# Side-chain chemistry at a helical face of an ArsR family regulator

How does a small protein grip a surface where a few hydrocarbon side chains lie among arginines, histidines, amides and acids? Covering hydrocarbon releases water and is usually favorable, whereas covering a polar group strips away water that the partner must somehow replace. This was the problem posed by a largely helical site on the target, a DNA-binding transcriptional regulator of the ArsR family. All structures and binding outcomes described here were computed, and none was measured.

Target sequence: MGHGVEGRDRPSGRLDSDAAEHVATTLQALATPSRLLILTELRQGPRAVNDLADAIGLEQSAVSHQLRLLRNLGLVVGTRAGRSITYSLYDDHVAQLLDEAIYHSEHLRLGLVDRPRTAG

Starting minibinder, 72 residues: QNPAGSPAQLREGKRMAEYVKRNPEKFSPGIQELARMYLELLEKYEKGEATYEDEQELILIRNVLRYAIFSQ

The starting binder met the target with its second and third helices. On helix 2, E33 and E40 formed salt bridges with target R68, while L34 lay against target N72 and L73, and M37 against target R68 and L69. On helix 3, E57 reached target R35, H65 and L69, L60 covered target T25, Q28 and A29, I61 touched target L69, and Y67 rested on target H22.

Each trial applied one or more edits to the best binder so far, called the incumbent, and was judged against it.

## The polar border of the site

Trial 1, E57D on helix 3, came out about level with the starting design in the prediction. The glutamate had formed a salt bridge with target R35, hydrogen-bonded to target H65 and packed against H65 and L69. Aspartate, one methylene shorter, kept the R35 and L69 contacts but let go of H65, while binder L60 gained contact with target L69. Either acid apparently suited this spot, and the starting design remained the incumbent.

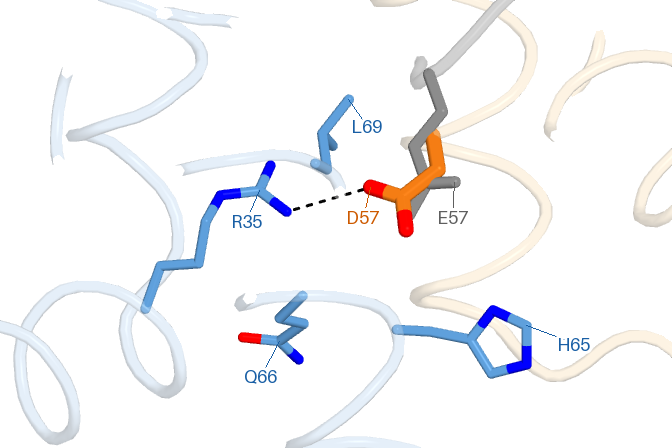
E57D is shown with the old side chain in gray, the new one in orange and target R35, H65, Q66 and L69 in blue. Here and below, any dashes link polar atoms that lie close in one sampled model; the text counts only contacts that most of the models share.

In trial 2, G30K/F70K was predicted to bind more tightly. On helix 2, G30 had only grazed target N72, whereas the lysine packed against it. On helix 3, F70 had lacked a steady partner, whereas K70 formed salt bridges with target D18 and E21. Binder Y67 also picked up contact with target D18. Placing a positive charge beside the target's acids was a plausible source of the gain, although neither edit was tested alone. Both were carried forward.

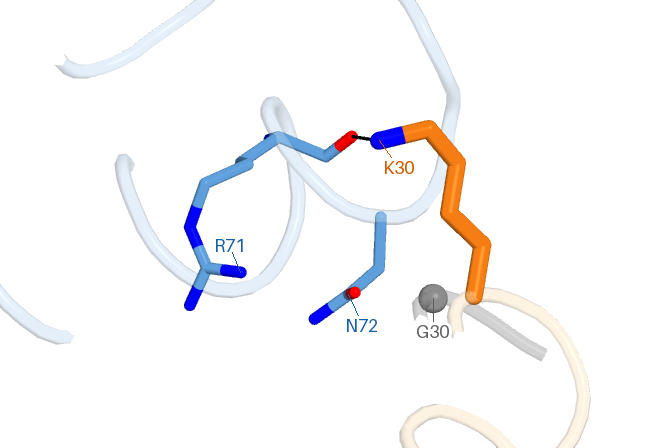
G30K is shown beside target R71 and N72.

## The target helix from H65 to L73

The calculation strongly disfavored trial 3, L34V/M37L on helix 2. In the incumbent, L34 had leaned on target N72 and L73, and M37 on target R68 and L69. The variant could not be placed reliably on the target, so its contacts were unknown. Both replacements were hydrophobic, which suggested that shape mattered as well: valine is shorter than leucine, and leucine branches where methionine is slender and flexible. Neither edit was kept.

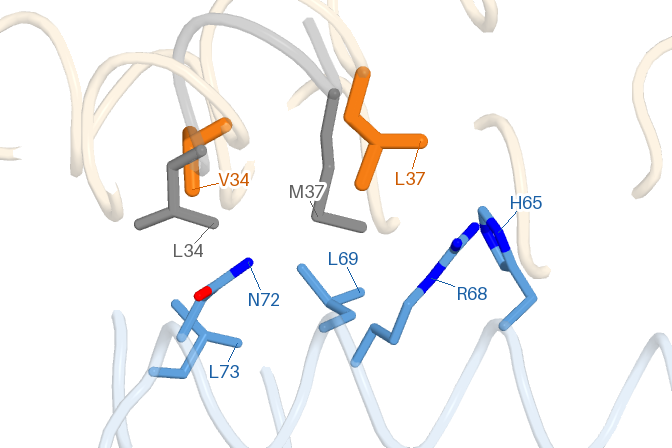
L34V and M37L appear with target H65, R68, L69, N72 and L73.

Trial 4 combined E33T with E53Y and was inferior by the score. E33 on helix 2 had paired with the charge of target R68 and touched N72, while E53 on helix 3 had hydrogen-bonded to target Q66. No dependable complex emerged for the variant. Threonine cannot form a salt bridge and tyrosine is much bulkier than glutamate, so either edit could have been responsible. The incumbent stood.

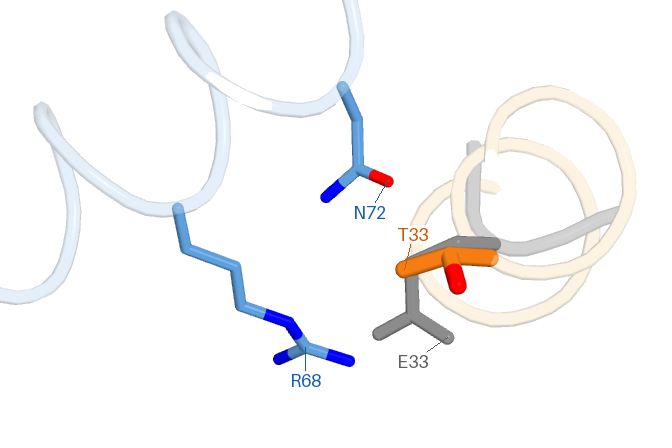
E33T is drawn next to target R68 and N72.

E57Y/Y67R, both on helix 3, came out far behind in trial 5. In this incumbent, E57 had hydrogen-bonded to target H65 and packed on H65 and L69, and Y67 had lain against target D18 and H22. The variant's binding geometry was uncertain. A ring might have crowded position 57, or arginine might have been a poor packing partner at 67 despite the target's nearby acids. The pair was set aside.

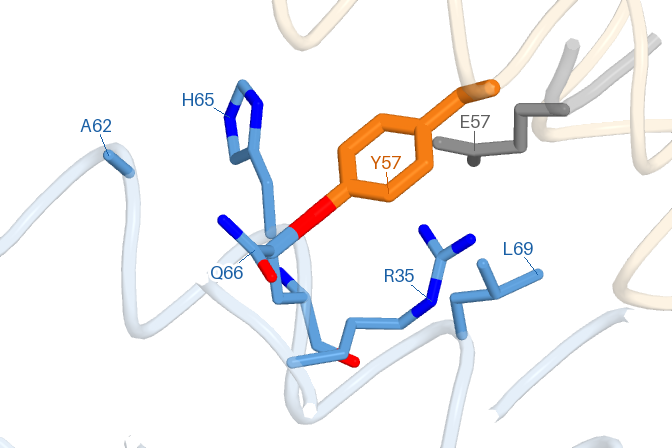
E57Y is shown among target R35, A62, H65, Q66 and L69.

Trial 6 made the single edit M37G, which was expected to reduce affinity sharply. Methionine had stretched from helix 2 across target R68 and L69, a sensible match because arginine offers a hydrocarbon stalk beneath its charged tip. With glycine, the prediction settled on no clear arrangement. Removing the side chain presumably forfeited that packing, and glycine's flexibility may also have weakened the helix.

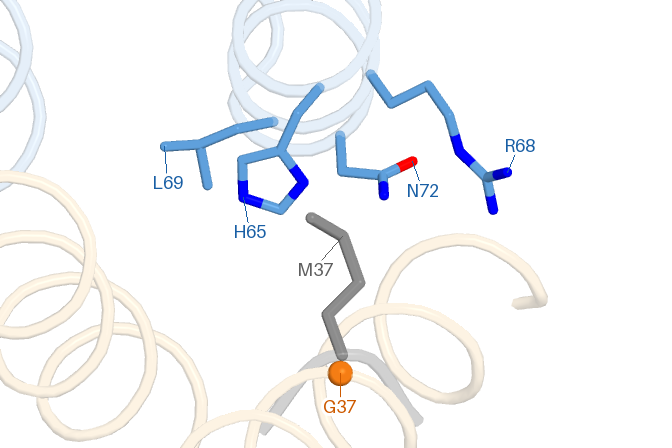
M37G appears with target H65, R68, L69 and N72.

In trial 7, M37Y was predicted to bind far more weakly than the incumbent. Tyrosine had ample surface to offer in place of methionine's contacts with target R68 and L69, yet it yielded no trustworthy placement. Taken with the glycine result, this suggested a space that needed filling but could not accept a broad, rigid ring. M37 stayed.

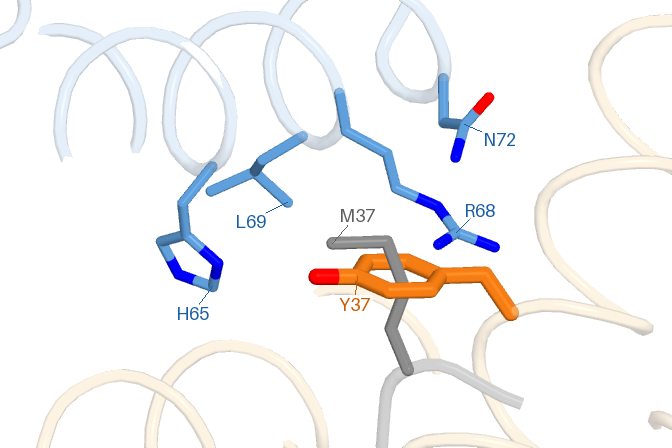
M37Y is drawn with target H65, R68, L69 and N72.

## The patch around target A29 and the adjoining loop

Trial 8, L60H on helix 3, was far inferior by the score. The incumbent's leucine had touched target T25, Q28, A29 and L73, spanning stretches of the target that are distant in sequence. The histidine variant had no well-defined bound position. Its flat, polar ring was probably a poor substitute against the methyl groups of threonine, alanine and leucine, and the edit was dropped.

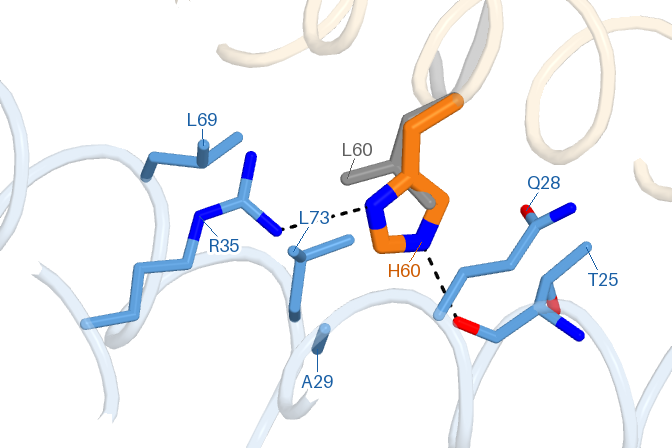
L60H is shown among target T25, Q28, A29, R35, L69 and L73.

With E40F/L60A, trial 9 fell far behind in the prediction. The edits removed both the helix 2 acid that had paired with target R68 and most of the side chain that had covered target T25, Q28, A29 and L73. No new contacts could be assigned with confidence. Lost charge pairing and an unfilled hydrophobic space were both reasonable explanations, and the incumbent was retained.

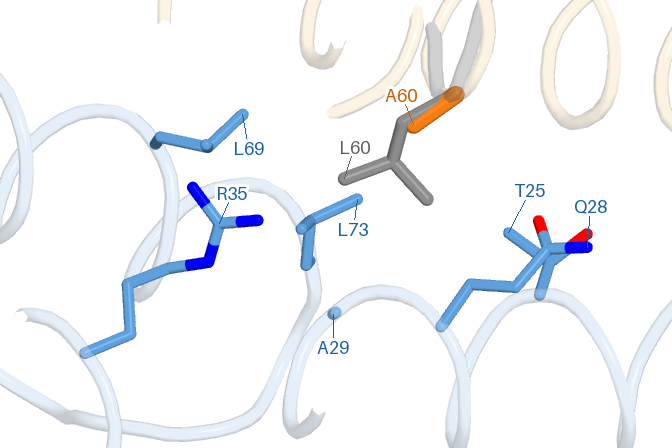
L60A, with the variant laid onto the earlier design's pose, appears with target T25, Q28, A29, R35, L69 and L73.

Trial 10 introduced L34H/L60V, and the calculation heavily disfavored it. Both leucines had touched target L73, one from each binder helix, and without them no convincing complex was obtained. Histidine may have brought unwelcome polarity to that surface, or valine may have fallen short of it. The trial could not separate these effects, and both leucines remained.

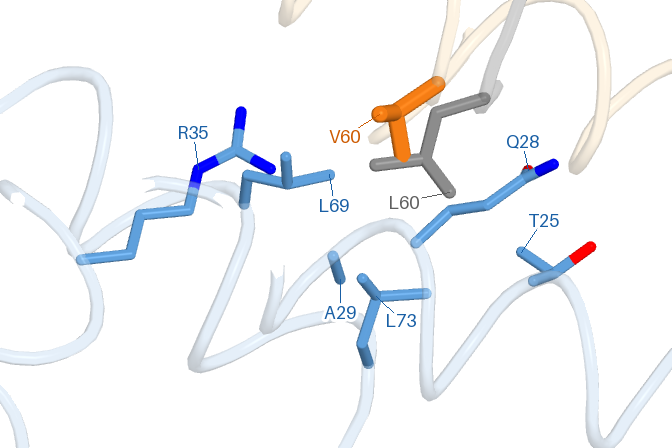
L60V is drawn with target T25, Q28, A29, R35, L69 and L73.

For trial 11, E53Y/I61Y on helix 3, the predicted result was much weaker binding. E53 had supplied a hydrogen bond to target Q66, and I61 had sat against target L69. Where the tyrosines would lie was unresolved. Because binder M37 and E57 also converged on target L69, there may have been little room for a ring at 61, although the edit at 53 could have contributed too. Neither was adopted.

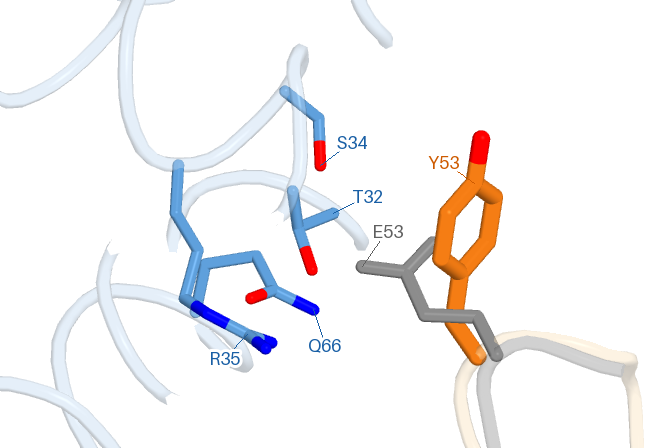
E53Y is shown near target T32, S34, R35 and Q66, with the variant superimposed on the earlier design's pose.

Trial 12 paired L34E with E53Y and proved greatly inferior by the score, leaving the incumbent in place. The leucine beside target N72 and L73 and the glutamate bonded to target Q66 were both replaced, and the variant found no reliable seat. Burying a carboxylate against leucine would probably be costly. Every variant containing E53Y had fared worse, but each had carried another edit, so that tyrosine's own effect remained unknown.

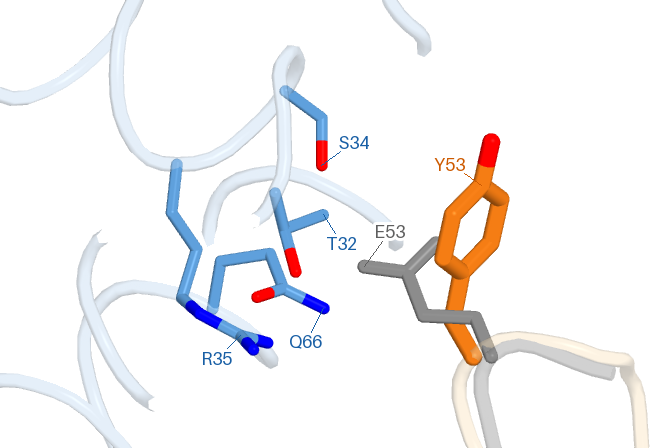
E53Y, overlaid on the earlier design's pose, is drawn with target T32, S34, R35 and Q66.

## The charged edges near target R68 and E21

Trial 13 made the single edit E33D on helix 2, which was expected to enhance affinity greatly. Aspartate preserved glutamate's salt bridge with target R68 and its packing on N72, and added a hydrogen bond to N72. The shorter side chain plausibly held the carboxylate where it could serve both partners, with less flexibility to lose on binding. The gain came even though binder R36 now lay near the like charge of target R68 and binder K70 lost its salt bridge with target E21. E33D joined the incumbent.

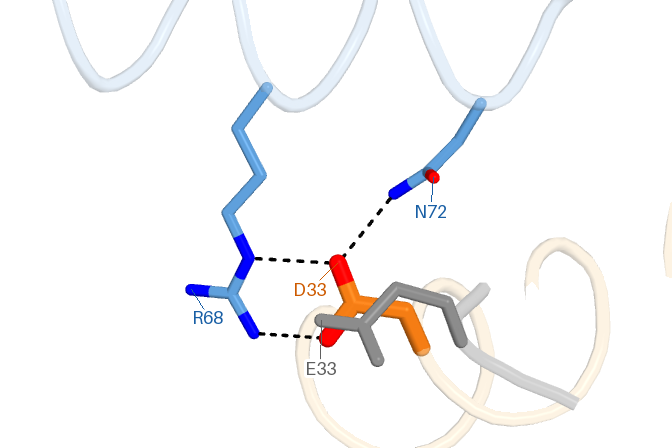
E33D appears beside target R68 and N72.

In trial 14, Y67L on helix 3 came out ahead in the prediction. By this stage the tyrosine had been touching only target H22, whereas leucine packed against both E21 and H22. Elsewhere, binder V64 gained contact with target L73, and binder K70 recovered its salt bridge with target E21. The smaller side chain may have let this part of the helix settle more snugly. The edit was carried forward.

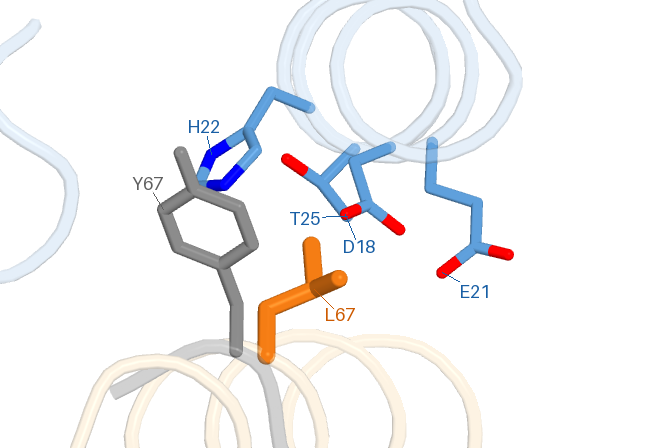
Y67L is shown with target D18, E21, H22 and T25.

Trial 15, R36E/E57D, was essentially tied with the incumbent by the score. On helix 2, the arginine near target R68 gave way to a glutamate that hardly reached it. On helix 3, aspartate gave up the contacts with target H65, kept L69 and formed a salt bridge with R35. Binder L41 also came against target H65. Relieving a repulsion and adding a charge pair might have been expected to help, and the contacts did not fully explain the lack of gain. Neither edit was retained.

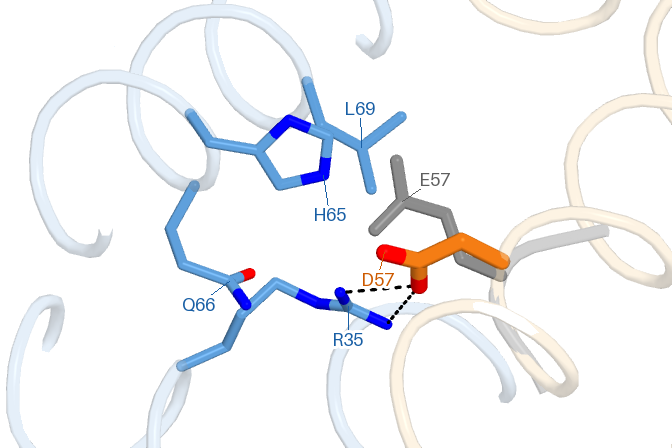
E57D is drawn among target R35, H65, Q66 and L69.

## The middle of the interface, from target L69 to Q28

E57W, in trial 16, was strongly disfavored by the calculation. Glutamate had accepted its place beside target H65 and L69 with both packing and a hydrogen bond to the histidine, while the tryptophan variant gave no credible bound structure. Aspartate had been tolerated here, but both variants with an aromatic ring had fared badly. The position therefore seemed to suit a compact acid near target R35 and H65, and E57 stayed.

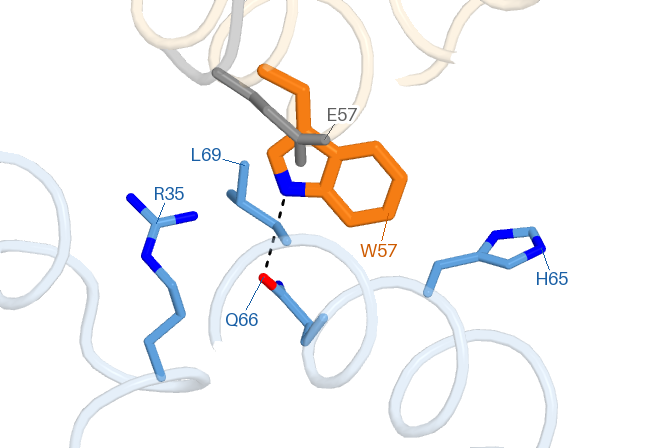
E57W appears with target R35, H65, Q66 and L69.

Trial 17 tested M37W, for which a large drop in affinity was predicted. Methionine's packing on target R68 and L69 had no identifiable replacement, since the variant's orientation was in doubt. Glycine, tyrosine and tryptophan had now each fallen far behind alone, as had leucine alongside L34V. The simplest inference was that this space suited a long, unbranched, adaptable side chain, and the incumbent kept its methionine.

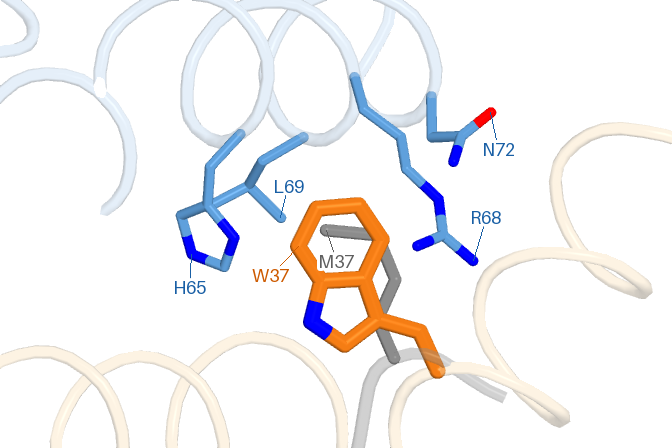
M37W is shown next to target H65, R68, L69 and N72.

In trial 18, L60N came out far behind in the prediction and was not kept. Leucine had packed against target T25, Q28, A29 and L73. Asparagine retained only the Q28 packing, but hydrogen-bonded to target Q28, R35 and the backbone of A29. Binder E53 gained a hydrogen bond to the backbone of target S34, while binder V64 lost touch with target L73. The new bonds probably did little more than replace bonds to water, and so could not repay the loss of hydrophobic burial.

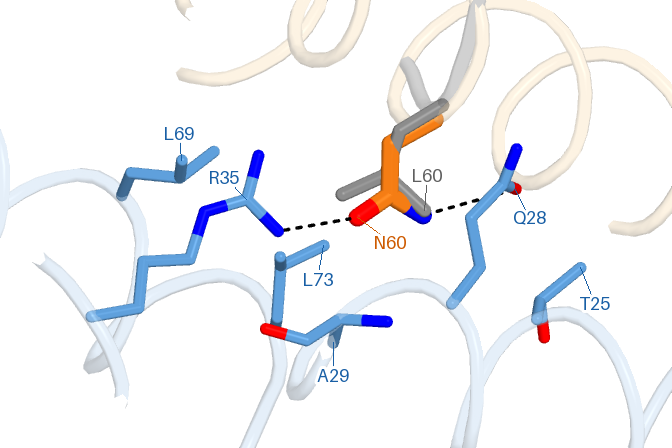
L60N is drawn among target T25, Q28, A29, R35, L69 and L73.

## The interface as a whole

The best design overall was the incumbent from trial 14, carrying G30K/E33D/Y67L/F70K. It was far superior to the start by the score, and its interface was predicted with confidence.

Final sequence: QNPAGSPAQLREGKRMAEYVKRNPEKFSPKIQDLARMYLELLEKYEKGEATYEDEQELILIRNVLRLAIKSQ

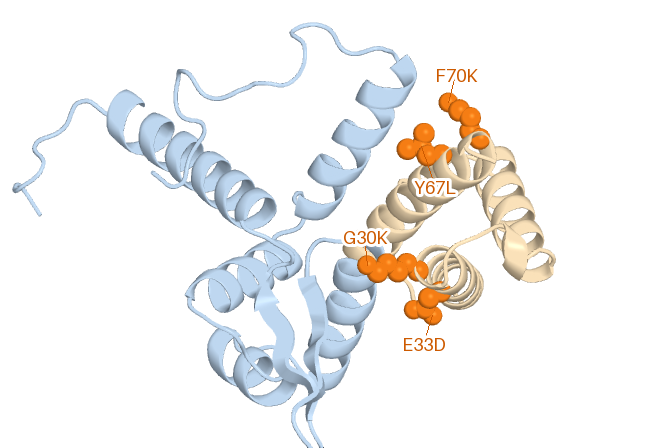
The final complex is shown with the target in pale blue, the binder in pale orange and the side chains that differ from the start as orange spheres.

The predictions favored a closely fitted hydrophobic center. The clearest evidence was for methionine at binder position 37, against target R68 and L69, and leucine at 60, against target T25, Q28, A29 and L73. Binder L34, I61 and V64 completed this surface, although the first two were edited only in combinations and V64 never was.

Around that center, the calculation favored polar groups matched in reach as well as charge. Aspartate at binder position 33 served target R68 and N72, either acid sufficed at 57, and leucine was preferred to tyrosine at 67, beside target E21 and H22. Lysines at 30 and 70 were favored as a pair, the first lying on target N72 and the second meeting target D18 and E21. In the final model, binder E40 also paired with target R68, binder E53 met target T32 and S34, and binder N63 hydrogen-bonded to target Q28, though their individual worth was untested.

The predictions argued against aromatic bulk at binder positions 37 and 57, against removing the side chain at 37, and against polar replacements at 60, even one that made new hydrogen bonds.